# A nanobody against a core-binding domain

The target was a core-binding (CB) domain-containing protein from Pseudomonadota: MMLTNVVDAYLAKQRSLGARFESAEVLLRRFCRAMGNRDIGEVTPEAVAEFLQGKGSLSATWMLRYRVLSGLYRFAISRGYAASSPLPTTFPKAEGVRKNV

The starting nanobody, numbered sequentially rather than by an antibody scheme, was: DVQLVESGGGLVQAGGSLRVSCAASGRTSDILITGWFRQAPGKEREFVAAIFVRGGSTYYADSVKGRFTISRDSAKNTVYLQMNSLKPEDTAVYYCAAFVDYPGGGSGYGDVFDYWGQGTQVTVSS

The site combined a helical stretch of the target, carrying M63, Y66, R67, S70 and R74, with loop residues L58 and T89 to F91. The binder's CDR2 lay mainly against the loops and its CDR3 along the helix. Every structure and binding effect described here was a computed prediction, not a measurement. Each step was compared with the parent, the best design up to that point.

## The patch around target M63 and F91

Step 1, I33V/F113Y, scored far below the starting design. Binder I33 had packed on target M63 and F91, and binder F113 on M63. The variant had no reliable pose, so a shorter side chain or an added hydroxyl at this hydrophobic patch could only be suspected.

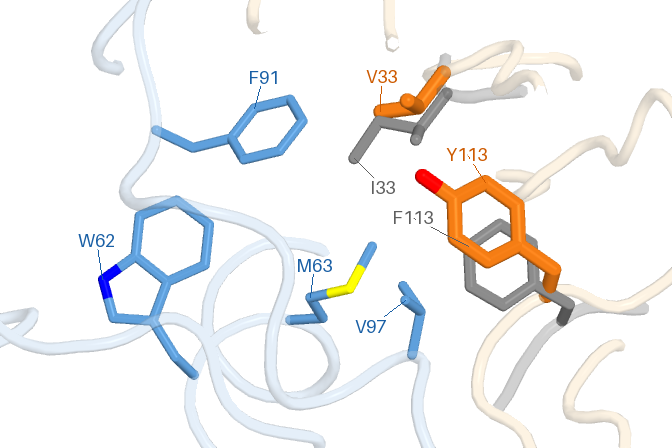
I33V/F113Y near target M63 and F91, with old side chains in gray, new ones in orange and target residues in blue. The close-ups each come from a single predicted structure, whose polar contacts are dashed; only those that persist from model to model count as bonds in the text.

Step 2, S57N/Y59D/V100D, was predicted to be severely damaging. Binder S57 had rested on target T90, Y59 had covered target L58 and F91, and the V100 backbone had hydrogen-bonded to target R67. No dependable complex emerged, perhaps because aspartate was a poor substitute for a ring on nonpolar surface.

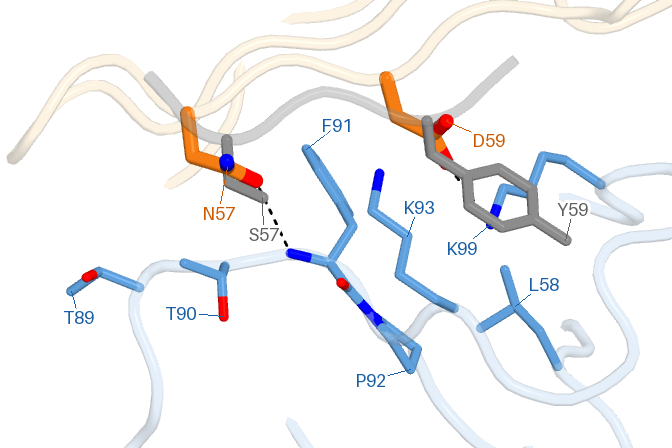
Y59D and S57N beside target L58, T90 and F91.

In step 3, I51R/F52L/F99V outperformed the parent in silico by a wide margin and replaced it. Binder L52 kept the phenylalanine's packing on target Y66, T89, T90 and F91, but left W62. V99 gave up packing on target M63 and only grazed R67, while position 51 still just brushed F91. Elsewhere, binder L32 gained target R67 and S70, and binder R54 hydrogen-bonded to the target's S85 backbone. Smaller side chains may have let the loops settle better, though no edit was isolated.

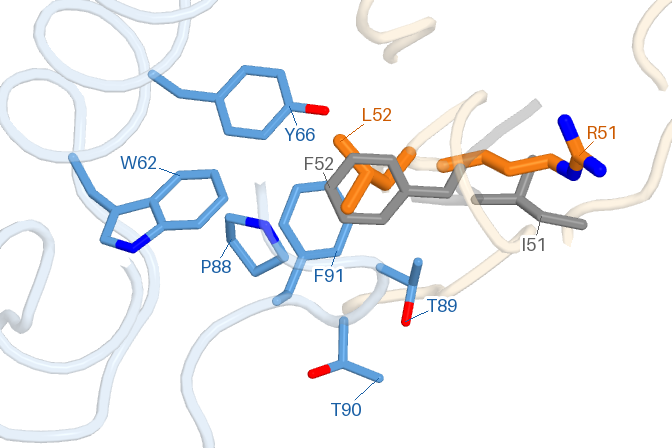
F52L and I51R with target W62, Y66 and T89 to F91.

The predicted effect of step 4, L52F/V99Q, was strongly negative. It restored the ring where leucine had packed between target Y66 and F91, and put a polar group near target R67. No pose could be trusted. Since the starting design had accommodated F52, the ring alone was an incomplete explanation.

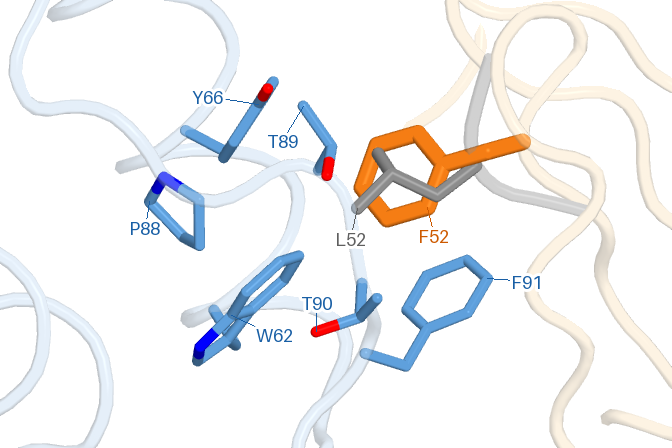
L52F among target Y66, T89, T90 and F91.

## The helix face and the edges of CDR2

Step 5, D101I/F113Y, was predicted to be tolerated, scoring about level with the parent, which was kept. Binder I101 traded a hydrogen bond to target S70 for wider packing across S70, G71 and R74, and the binder's S29 backbone bonded to R74. Y113 packed on target M63 as phenylalanine had. That cast some suspicion on I33V in step 1, although the parents differed.

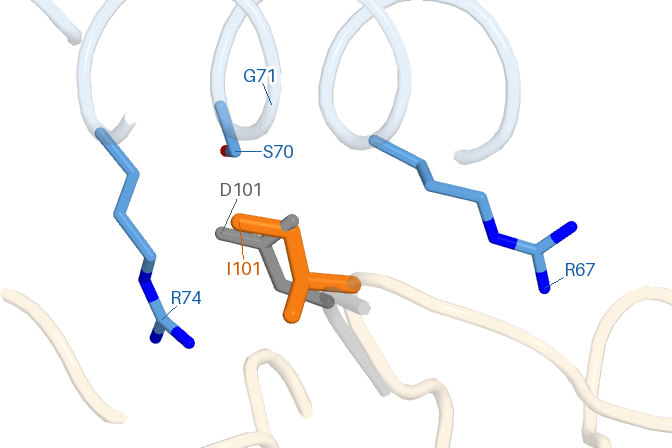
D101I against target S70, G71 and R74.

G55L/S107Y, in step 6, underperformed badly in silico. Binder L55 packed on target T89, which glycine had hardly reached, and the previously disengaged position 107 now met target R67. However, binder L52 lost T89, and binder R54 lost its hydrogen bonds to the target backbone at S85 and L87. The new packing seemed to come at the expense of a better CDR2 fit.

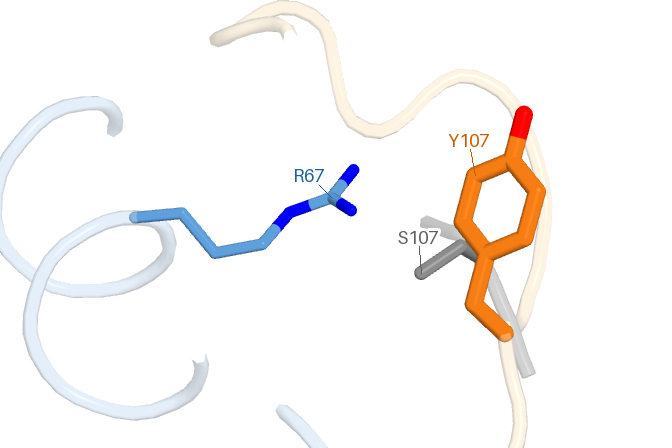
S107Y next to target R67.

Step 7, G55E/Y59V, scored far below the parent. Binder E55 also packed on target T89. V59 kept target L58 and F91 and reached A94, but lacked the tyrosine's hydrogen bond to the L58 backbone. The pose shifted and binder R54 again lost its hold on target S85 and L87, which new contacts from binder F47 and D101 apparently could not offset.

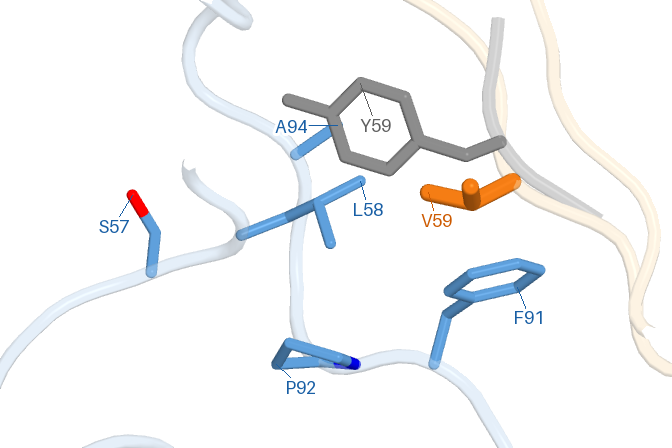
Y59V near target L58, F91 and A94.

For step 8, I33S/V100G/V112Y, the predicted effect was heavily negative. Binder I33 had packed on target M63 and F91, V100 had skimmed target R67, and V112 had lain on target M63 and L64 while bonding to R67 through its backbone. No credible pose remained. Lost hydrophobic bulk at 33 and crowding at 112 were both plausible causes.

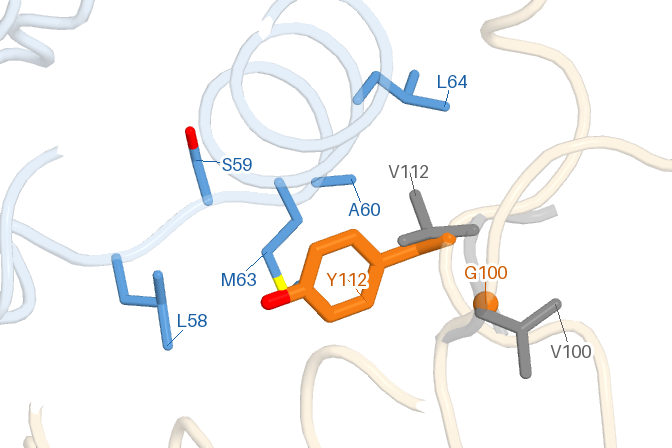
V112Y and V100G, laid onto the parent's pose, with target A60, M63 and L64.

## Around target L58 and M63

Step 9, Y59F/G106K/F113L, underperformed the parent in silico. Binder F59 preserved the packing on target L58 and F91 but had no hydroxyl for the L58 backbone. L113 fell away from target M63, and position 106 made no lasting contact before or after. Either loss could have contributed.

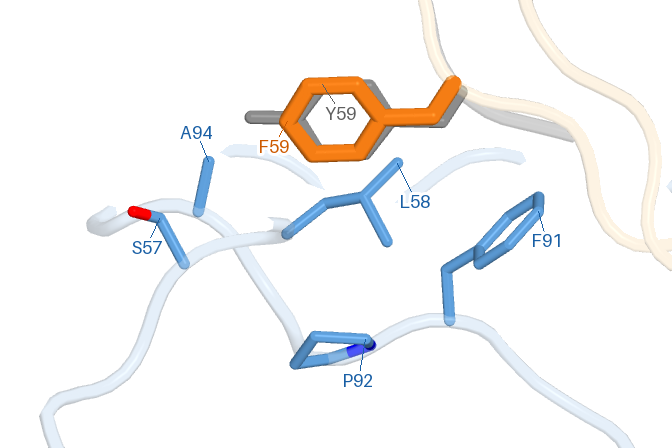
Y59F beside target L58 and F91.

Step 10, Y59L/Y109M, was predicted to be damaging. Binder L59 likewise kept the packing and dropped the hydrogen bond. M109 reached target M63, where tyrosine had made no stable contact, and binder D101 packed on target R74. Every replacement of Y59 had now accompanied a decline, suggesting that hydrophobicity alone was not enough there.

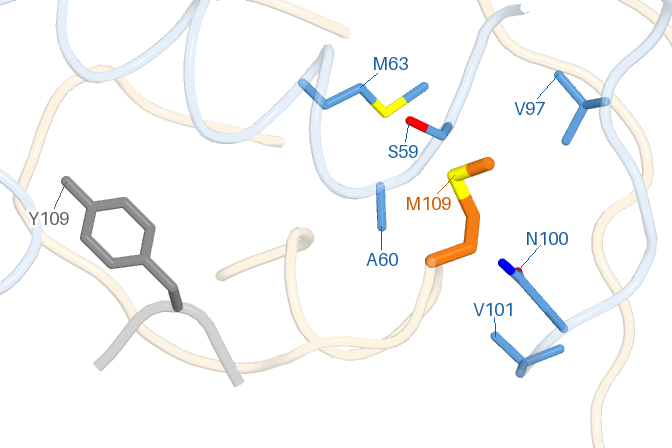
Y109M near target A60 and M63, with the parent laid onto the new pose.

With G106A/F113I/D114V, step 11 scored far below the parent. Binder G106 had been free of lasting contacts, but F113 had packed on target M63 and D114 had formed a salt bridge with target R67. Valine could not supply that charge, which may explain why no convincing pose was found.

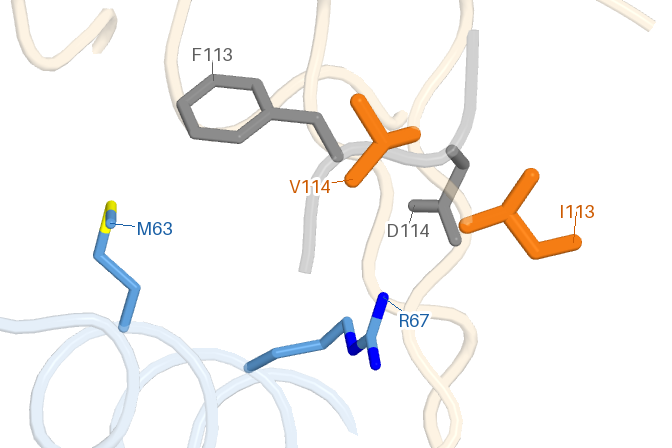
D114V and F113I, laid onto the parent's pose, with target M63 and R67.

## CDR2 against the target's T89 loop

Step 12, R51T/G55S, had a strongly negative predicted effect. Position 51 remained at the fringe of target F91, while binder S55 packed on target T89 and hydrogen-bonded to its backbone. Yet the pose moved, and binder R54 lost target S85 and L87. This echo of steps 6 and 7 suggested that glycine at 55 allowed the loop shape that positioned R54.

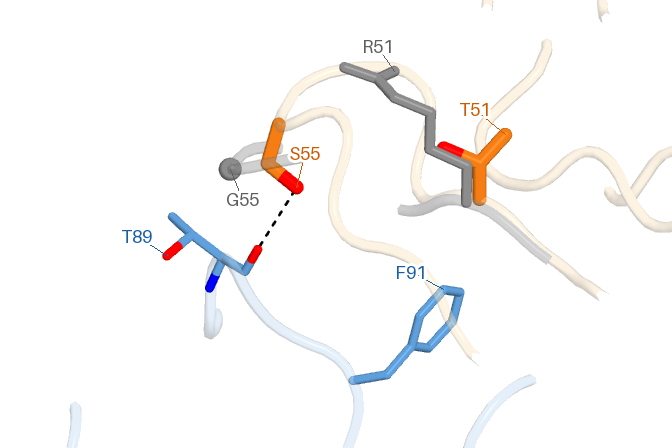
G55S and R51T with target T89 and F91.

L52W/V99A, in step 13, was predicted to be very damaging. Binder L52 had fitted against target Y66 and T89 to F91, whereas V99 had only grazed target R67. Tryptophan may have been too large for that space, but without a reliable pose the cause stayed open.

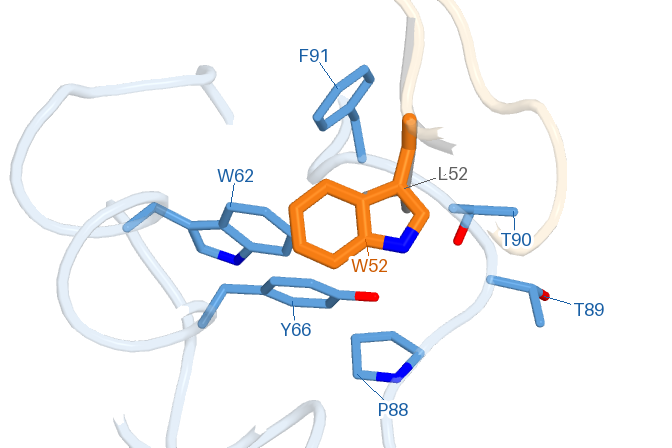
L52W, laid onto the parent's pose, among target Y66 and T89 to F91.

## The polar side around target R67

Step 14, D101Q/G104H, scored above the parent and took its place. Binder D101 had engaged only target S70. The longer, neutral Q101 kept that hydrogen bond, added bonds to target R74 and the R67 backbone, and packed on S70 and R74. H104 made no lasting contact, where glycine had brushed target F21. Binder P103 gained packing on R67, while binder L32 left target Y66 and V112 lost its backbone bond to R67. The contacts pointed to glutamine as the likelier contributor, though it was not tried alone.

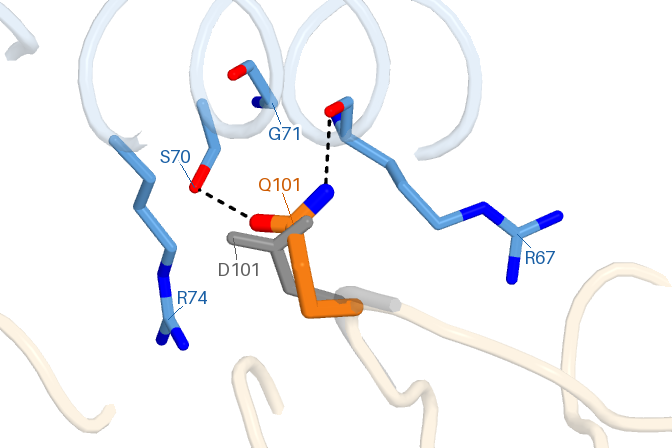
D101Q with target R67, S70 and R74.

Step 15, G55A/D111I, underperformed this new parent severely in silico. Binder G55 had scarcely met target T89, and D111 had no steady partner, so direct contacts did not explain the absence of a dependable pose. The result did fit the earlier hints that position 55 needed glycine.

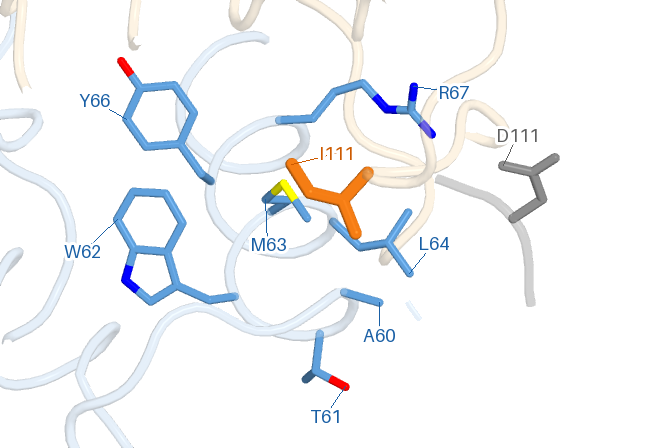
D111I, laid onto the parent's pose, near target A60, M63 and L64.

The predicted effect of step 16, A50T/S107D/F113L, was sharply negative. Binder A50 had packed on target F91 and F113 on target M63, while S107 had no regular contact. No trustworthy complex formed. Threonine may have crowded F91, and leucine at 113 had already failed to hold M63 in step 9.

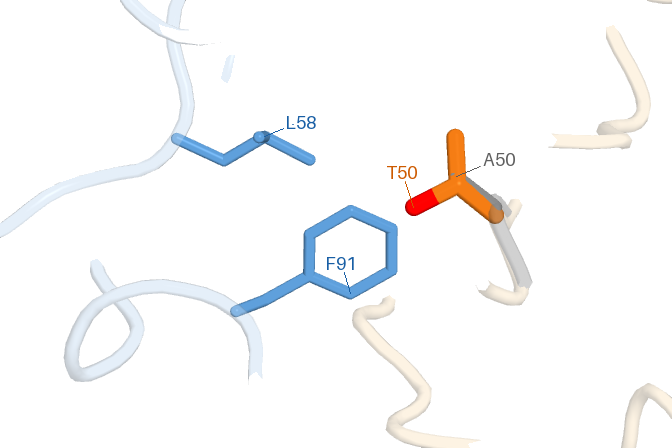
A50T, laid onto the parent's pose, with target L58 and F91.

Step 17, S29I/D114S, scored far below the parent. Binder S29 had only skimmed target R74, but D114 had supplied the salt bridge to target R67. As in step 11, removing that charge coincided with the loss of any reliable pose, making it the likelier cause.

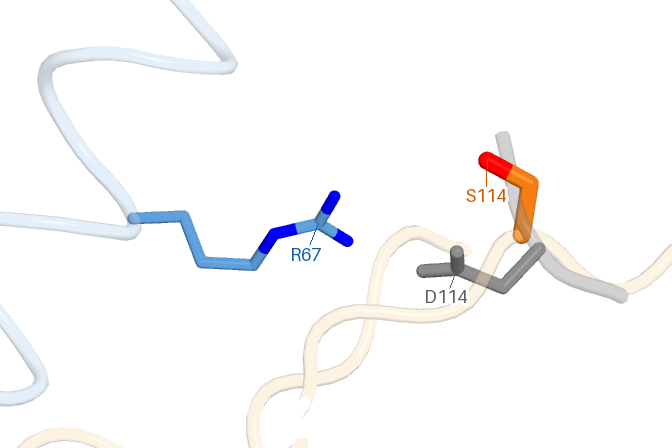
D114S, laid onto the parent's pose, facing target R67.

## The whole interface

The best design came from step 14, carried I51R/F52L/F99V/D101Q/G104H and scored far above the start, with a confidently predicted interface: DVQLVESGGGLVQAGGSLRVSCAASGRTSDILITGWFRQAPGKEREFVAARLVRGGSTYYADSVKGRFTISRDSAKNTVYLQMNSLKPEDTAVYYCAAVVQYPHGGSGYGDVFDYWGQGTQVTVSS

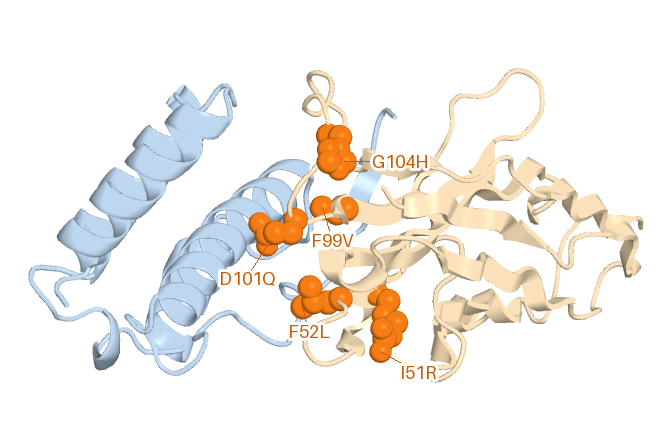
The final complex, with the target in pale blue, the binder in pale orange and the side chains changed from the start as orange spheres.

Because edits always came in groups, the preferences at single positions remained inferences. The predictions favored hydrophobic cover for target M63 and F91: binder I33, a small A50, leucine at 52, a compact V112 and an aromatic ring at 113. They also favored tyrosine at 59 over target L58, although its hydrogen bond was not evident in the final model.

On the polar side, the models favored an acidic binder residue at 114 for target R67, and glutamine at 101 for target S70 and R74. In CDR2 they favored R54 bonding to the target backbone at S85 and L87, with glycine beside it at 55.

The predictions argued against any side chain at binder position 55, large rings at 52 once the loop had settled, smaller residues at 33, aliphatic residues at 113 and loss of the charge at 114. Above all, they disfavored new contacts that came at the cost of R54's hold on the target loop.